# Mutations in a minibinder against an Imm8 family immunity protein

The target is an Imm8 family immunity protein from the Sinorhizobium/Ensifer group.

Target sequence: MKASYHGYRILDHDKQGAGWQPDDPEDFEFSIDFYAGSGCGADAFAAEVCSPRRFLKKHATSLCSPQGVLIMPSFDLVALNNFLRELCEGTEAQTWDALALKLNATGRWEFAHRT

Starting binder: NDEDKEKLIELLLEMYDDIRDIMKEAKDDKNSGNPNFDEKKYKERLRDKMKKYMKKAKDDKEKESIKQFLKIILEQFAIQYGLDPDEFIKFVMQ

Predicted starting complex, target first:
């Protein structure tokens, strides 16, 4: 089975307005949920989207985990949406749980603790 | 210092572009129906690029930053092009 893509949402309260853009399109970070499912519903997968400059700022001050991080060299929400769609629709497994565990590398699956 | 940080940012951007371009070239070659398509050729080009990037690190802190950045973007591109991320990263970063 393949996942169906159900869109994404920016989680940061101050970044949800229509037409929001970072002050610097090459120095940004924002949190998202993206939604993927295999039927009538969808599960949430949490990811952090950041530019290379912001990645270096984080690495200098704290531990950097590769799980749930997406690198985008320049701010482009159309490119982000296209990537998430390709990720979900290109991911294949025998069961939803196996499929969701594959997506869990890119976005932290909301039910990962139950498996 | 600021000059070192800007050089590292430029390196990370170069790394992103190089990997994107090689992966796109490989996909286009495969999709053209080339009977001589050789996936390993592209993986070896990526591995050679990784070695070059690692040599540009001025110290172990920069090496670790470059490694972590590479793991993230190699995973992104592997998923985008239908490859197993763990196997791909292991081969390329060897």
């Amino acid at each position: 089975m393949k996942a169906s893509y159900h869109g994404y949402r920016i989680l940061d309260h101050d970044k949800q307005g229509a037409g929001w853009q970072p002050d610097d399109p090459e120095d940004f970070e924002f949190s998202i949920d993206f939604y993927a499912g295999s039927g009538c519903g969808a599960d949430a997968f949490a990811a952090e989207v950041c530019s290379p400059r912001r990645f270096l700022k984080k690495h200098a001050t704290s531990l950097c985990s590769p799980q749930g991080v997406l690198i985008m060299p320049s701010f482009d929400l159309v490119a982000l949406n296209n990537f998430l769609r390709e990720l979900c629709e290109g991911t294949e497994a025998q069961t939803w749980d196996a499929l969701a565990l594959k997506l869990n590398a890119t976005g932290r699956w909301e039910f990962a603790h139950r498996t | 210092n600021d000059e070192d940080k800007e050089k590292l940012i430029e390196l990370l951007l170069e790394m992103y572009d190089d990997i994107r371009d090689i992966m796109k070239e490989a996909k286009d070659d495969k999709n053209s129906g080339n009977p001589n398509f050789d996936e390993k050729k592209y993986k070896e080009r990526l591995r050679d690029k990784m070695k070059k990037y690692m040599k540009k690190a001025k110290d172990d802190k920069e090496k670790e930053s470059i490694k972590q950045f590479l793991k993230i973007i190699l995973e992104q591109f592997a998923i985008q092009y239908g490859l197993d991320p763990d196997e791909f990263i292991k081969f390329v970063m060897q």

All structures and outcomes described here come from computational prediction, not from laboratory measurement.

## Q76F

Binder mutation Q76F ranks far below the template, the best design so far and at this point the starting binder. In the third helix, Q76 lies against target L70, I71 and F83 and hydrogen-bonds to the backbone of I71. The variant has no reliable binding pose. Phenylalanine is bulkier and cannot make that bond, and either difference could be responsible. The template is kept.

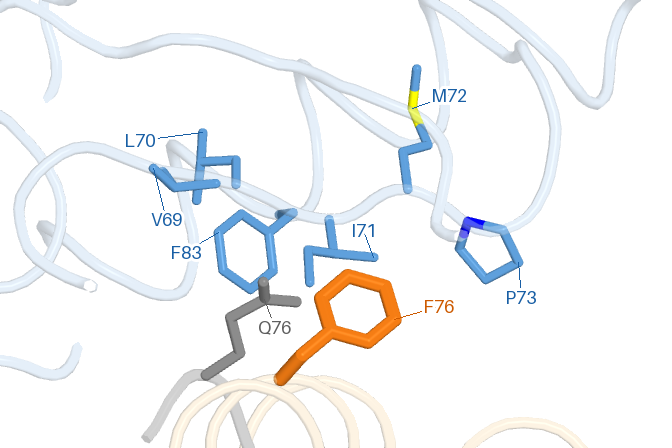
Q76F near target L70, I71 and F83, with the old side chain in gray, the new one in orange and target residues in blue. Each close-up shows one of several predicted models, with close polar atoms joined by dashes; a bond that most other predictions lack is treated as absent in the text.

## E6S and F69I

Together, E6S and F69I are predicted to destabilize the complex severely and are discarded. E6, in the binder's first helix, forms a salt bridge with target R53, while F69, in the third, covers target P52, F55 and I71. The mutations remove a charge and an aromatic ring, but the variant cannot be placed with confidence, and their effects cannot be separated.

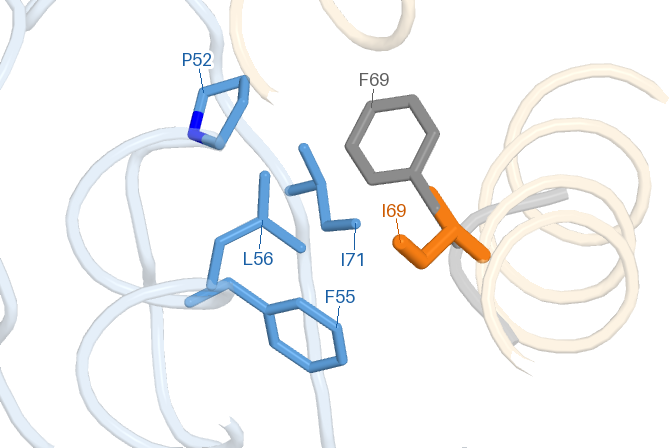
F69I with target P52, F55, L56 and I71.

## S65Y

S65Y ranks lower than the template and is not retained. Binder S65 touches and hydrogen-bonds to target H59. Tyrosine instead extends along the target loop from A60 to L63, bonding to the backbone of A60 and T61. Elsewhere, binder L8, F69 and Q76 lose contact with target L56, I71 and F83, respectively, suggesting that the larger ring is accommodated at the expense of hydrophobic packing.

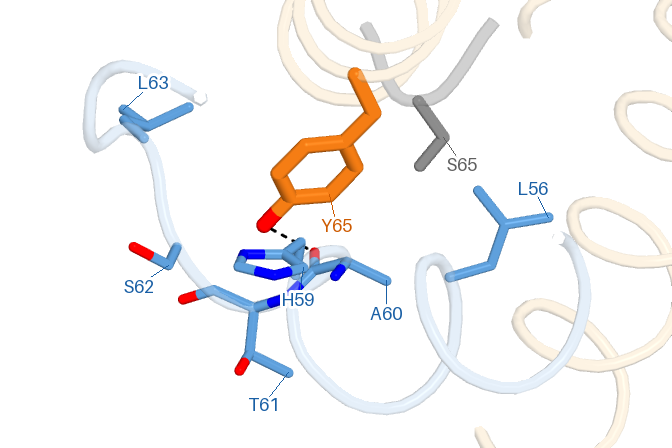
S65Y beside the target loop from H59 to L63.

## E6I and I79Q

Combining E6I with I79Q leaves the ranking essentially unchanged, so the template stands. Binder I6 gives up the salt bridge to target R53 and finds no lasting partner. Q79 loses the isoleucine's contact with target L87 and only grazes target A105 and T106. Neither original contact appears essential, which makes F69I the likelier cause of the earlier drop.

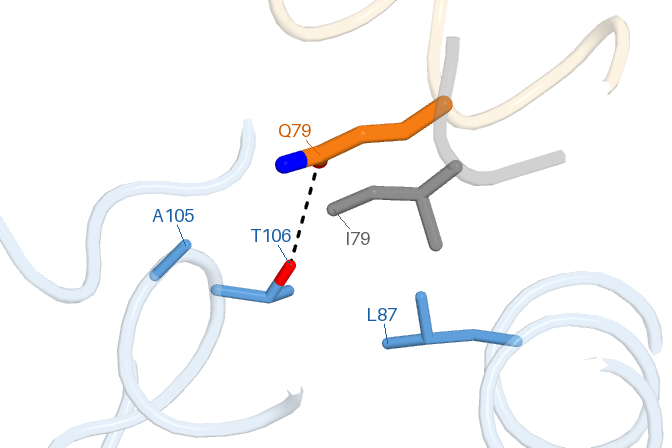
I79Q with target L87, A105 and T106.

## F69L and E75R

The variant carrying F69L and E75R ranks lower and is dropped. Leucine at binder position 69 still reaches target F55 and I71 but not P52, and binder S65 loses its hydrogen bond to target H59. R75, like the glutamate before it, only brushes target A105. Reduced hydrophobic coverage at position 69 is a plausible cause.

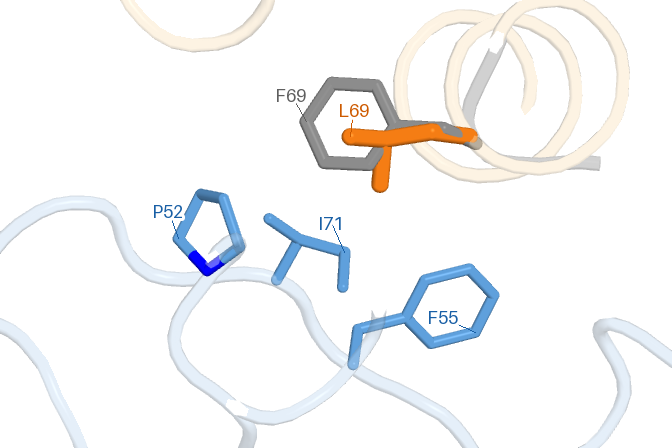
F69L with target P52, F55 and I71.

## F69L

On its own, F69L is predicted to destabilize the complex strongly, and the template remains. L69 contacts target F55 and L56 but leaves P52 and I71, while binder L8 and I72 lose target L56 and V69, respectively. Leucine apparently cannot replace the broad, flat ring. The milder decline in the preceding variant suggests that E75R offsets some of the loss, although its contacts do not show how.

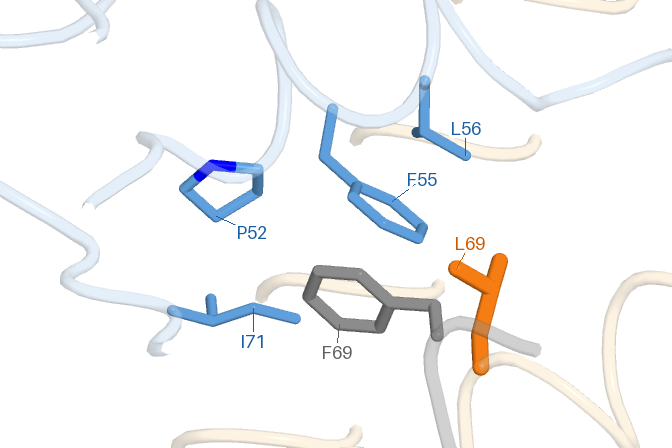
F69L with target P52, F55, L56 and I71.

## E64S and Q68E

E64S with Q68E ranks higher and becomes the new template. Both sites, in the binder's third helix, start near target H59. S64 makes no persistent contact, and E68 now rests on target L63.

The binder also shifts. Its K5 hydrogen-bonds to the backbone of target K57 and touches target T61, and its E10 replaces E6 as the partner of target R53. Binder L8 and I9 lose target L56 and R53, respectively. The gain may come from this repositioning, and neither mutation can be credited alone.

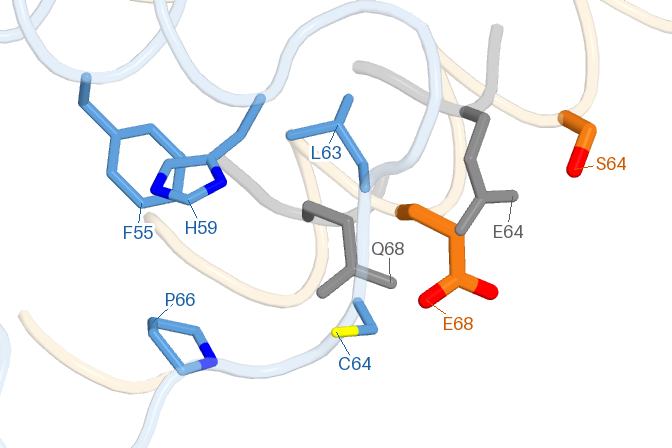
Q68E and E64S with target F55, H59, L63, C64 and P66.

## Y16W and Q76M

Introducing Y16W and Q76M lowers the ranking sharply, and neither is kept. In the first helix, binder Y16 lies on target P52 and P73, whereas tryptophan contacts P52 and I71. Binder M76 still touches target I71 but cannot reproduce the glutamine's hydrogen bonds to the backbone of target V69 and I71. The pose moves, and binder R20 loses target P73. As with Q76F, the result is consistent with a need for an amide at position 76, though the larger W16 may contribute.

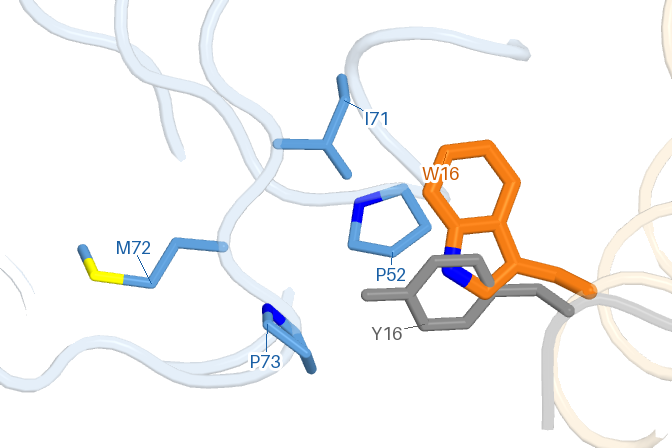
Y16W with target P52, I71, M72 and P73.

## I72V

I72V ranks about level with the template and is not adopted. In the third helix, binder I72 contacts target F55 and P66, while the shorter valine reaches only P66. The position seems to tolerate a slightly smaller aliphatic side chain.

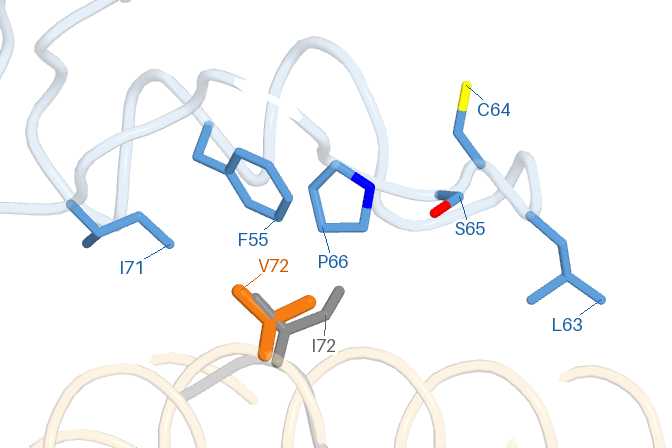
I72V with target F55, P66, I71 and neighboring loop residues.

## K61R and I79V

K61R and I79V have no clear effect on predicted stability, and the template is unchanged. Binder K61 only skims target T61, and arginine makes no consistent contact. Binder I79 is now marginally in touch with target L87 and T106, and valine keeps just the slight L87 contact. Conservative changes at such peripheral sites probably have little to disturb.

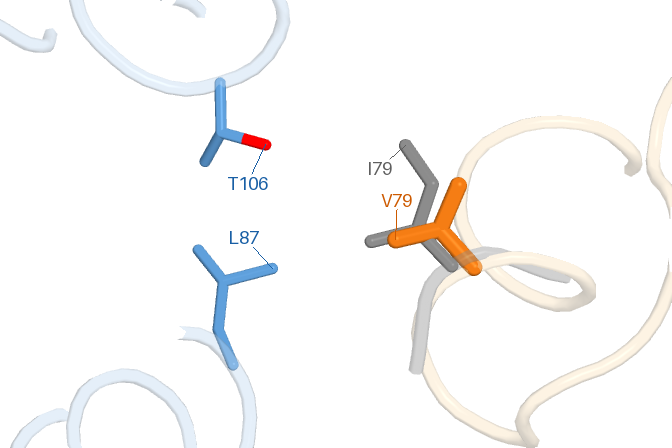
I79V with target L87 and T106.

## I72L

I72L is predicted to stabilize the complex and is carried forward. Leucine keeps the contacts with target F55 and P66 and adds target I71. It is the same size as isoleucine but branches farther from the backbone, which may fit this hydrophobic patch better and generally suits a helix. Binder L12 gains target A60, binder I79 gains target F83, and binder E68 hydrogen-bonds to the backbone of target S65, although binder Q76 no longer packs against target I71.

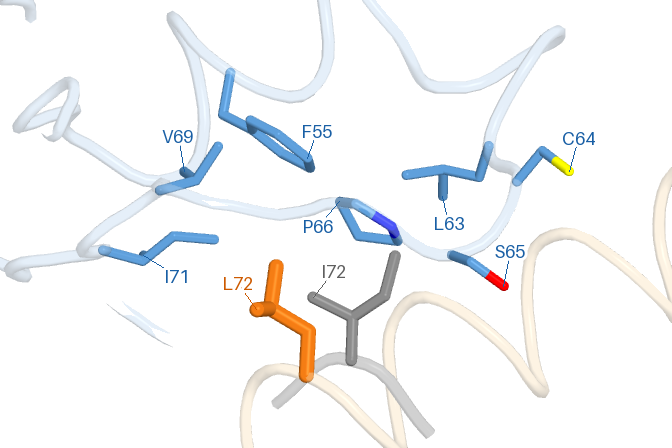
I72L with target F55, P66, V69 and I71.

## M54L and E75R

With M54L and E75R the design ranks higher again, and both enter the template. Position 54, in the binder's second helix, has no sustained target contact with either side chain. Binder R75 settles against target A105, which the glutamate only grazed, perhaps because of its longer reach. Binder Q76 regains its packing on target I71 but loses the bond to the backbone of target V69. The earlier F69L comparison hints at a benefit from E75R, but M54L could also act through the binder's fold.

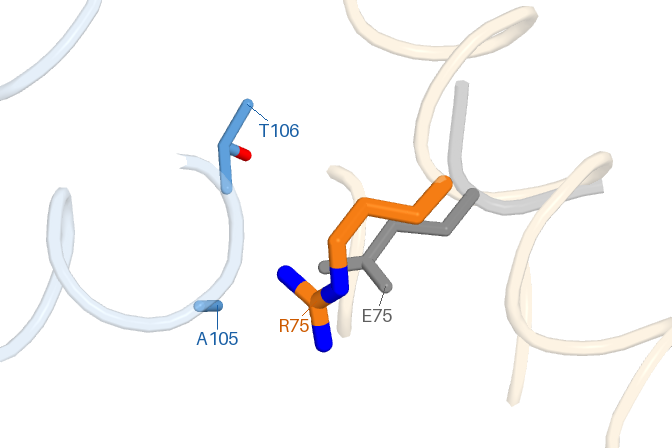
E75R with target A105 and T106.

## K5L and F69W

A large destabilization is predicted for K5L with F69W, so the template is retained. Binder L5 touches target L56 but gives up the lysine's contact with target T61 and its hydrogen bond to the K57 backbone. W69 contacts target F55 and L56, as F69 does in this template. The first helix changes partners, with binder E6 again replacing E10 at target R53. Either the missing lysine or the larger ring could drive this rearrangement.

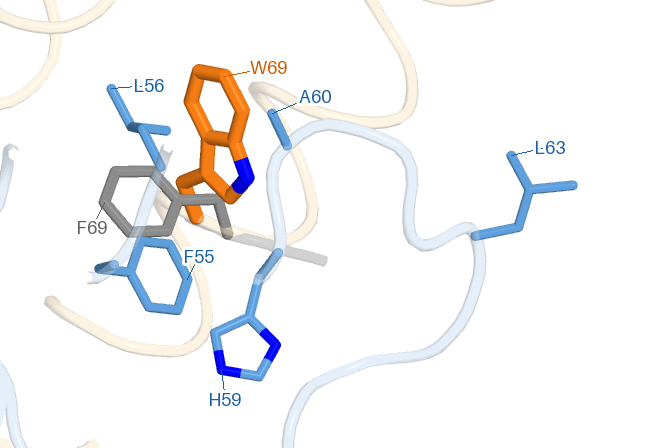
F69W with target F55, L56, H59, A60 and L63.

## I9H and L13P

The I9H and L13P variant falls far down the ranking and is set aside. Binder I9 lies on target L56 and K57, whereas the more polar histidine meets R53 and L56. Binder L13 covers target P52, R53 and L56, but proline hardly reaches P52 and is likely to distort the first helix. The pose shifts, and binder K5 loses its hold on target K57 and T61.

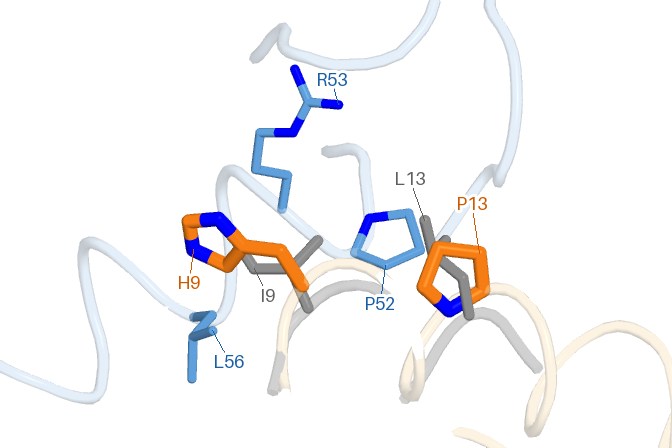
I9H and L13P near target P52, R53 and L56, with the old binder superimposed on the new pose.

## L8S and F69V

L8S and F69V together rank much lower and are not kept. Binder S8 loses the leucine's contact with target A60 and only brushes target L56. Binder V69 touches target L63 instead of F55 and L56. The salt bridge from binder E10 to target R53 also disappears. Shrinking both hydrophobic side chains probably leaves the target helix poorly covered.

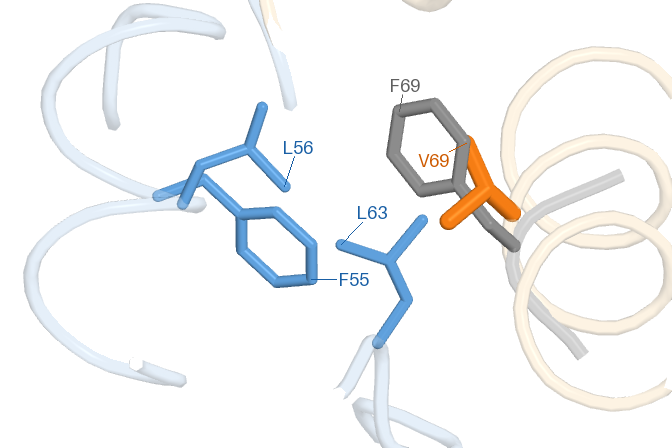
F69V with target F55, L56 and L63.

## S65Q and R75T

S65Q with R75T is predicted to destabilize the complex, leaving the template in place. Binder S65 hydrogen-bonds to the backbone of target A60, whereas glutamine lies against target L56. The short T75 retains little contact with target A105. The binder moves, and its K5 and L8 leave the target loop around A60 and T61. Together with S65Y, this suggests that a small residue suits position 65, although R75T may share responsibility.

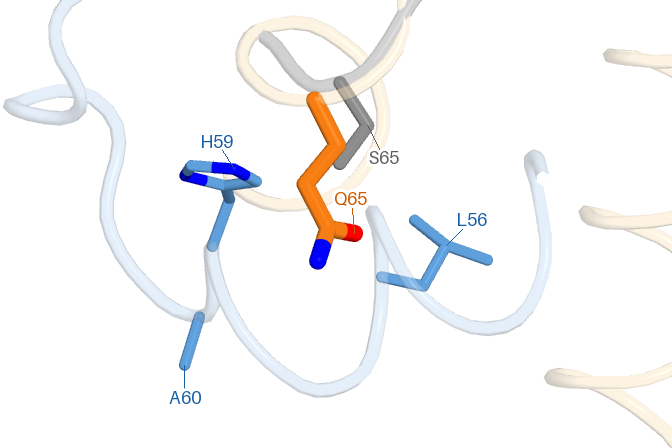
S65Q near target L56, H59 and A60, with the old binder superimposed on the new pose.

## R20V and F69L

The pair R20V and F69L ranks far lower and is discarded. Binder R20 rests on target P73, which valine does not reach consistently. Binder L69 keeps target F55 but loses L56, and the hydrogen bonds from binder K5 and S65 to the target backbone are lost. F69L alone was already costly in the starting binder, so the effect of R20V remains uncertain.

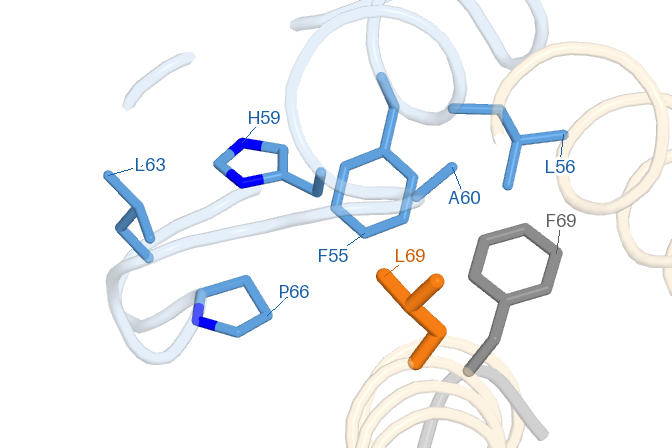
F69L with target F55, L56, H59, A60, L63 and P66.

## I9L

I9L is predicted to destabilize the complex markedly and is not adopted. Binder I9 contacts target L56 and K57, while leucine meets P52, R53 and L56. The pose shifts: binder E6 pairs with target R53, and binder K5 and L8 lose their contacts with target K57, T61 and A60. The same exchange helps at position 72, but here the shape of isoleucine appears to hold the first helix in its favored position.

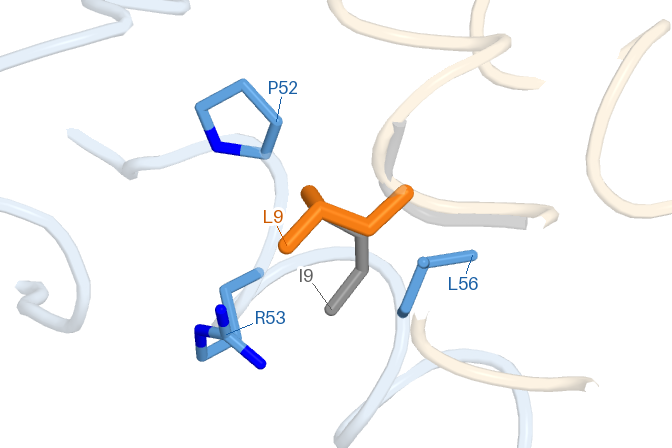
I9L near target P52, R53 and L56, with the old binder superimposed on the new pose.

## E68H and F69M

E68H combined with F69M ranks far below the template, which is kept. Binder E68 lies on target L63 and hydrogen-bonds to the backbone of target S65, whereas histidine only skims target C64. The flexible M69 contacts target F55 and I71 rather than F55 and L56. The pose again shifts, detaching binder K5 and L8 from the target loop. Either mutation could account for the decline.

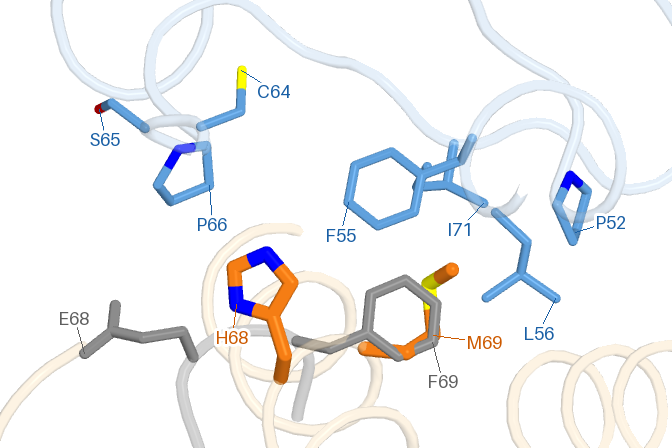
F69M and E68H with target P52, F55, L56, I71 and the loop from C64 to P66.

## The final design

The best design carries M54L, E64S, Q68E, I72L and E75R. It ranks far above the starting binder, and its interface is predicted with confidence.

Final binder: NDEDKEKLIELLLEMYDDIRDIMKEAKDDKNSGNPNFDEKKYKERLRDKMKKYLKKAKDDKEKSSIKEFLKLILRQFAIQYGLDPDEFIKFVMQ

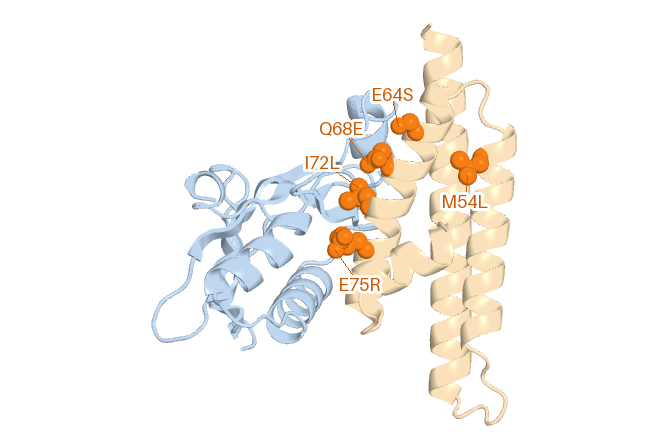
The final complex, with the target in pale blue, the binder in pale orange and side chains that differ from the start as orange spheres.

## What the predictions favor

The predictions favor closely fitted hydrophobic side chains from the binder's first and third helices over target P52, F55, L56, P66 and I71. Phenylalanine is preferred at binder position 69, where every variant with a replacement ranks lower, though only leucine is tested alone. Position 9 favors isoleucine over leucine, and position 72 the reverse. Binder L8, L12, L13 and Y16 extend this surface, although their individual contributions are not isolated.

Polar groups that meet the target's backbone appear to set the pose. The favored arrangement has binder Q76 bonded to target I71, a small S65 to target A60, K5 to target K57 and E68 to target S65. Binder E10 pairs with target R53, and R75 rests on target A105. Positions 61 and 79 seem more tolerant.

The predictions disfavor nonpolar replacements for Q76, larger residues at position 65, loss of F69, and probably proline in the first helix. Changes that pull binder K5 and L8 away from the target's K57 to T61 segment also rank lower, even when new contacts form elsewhere.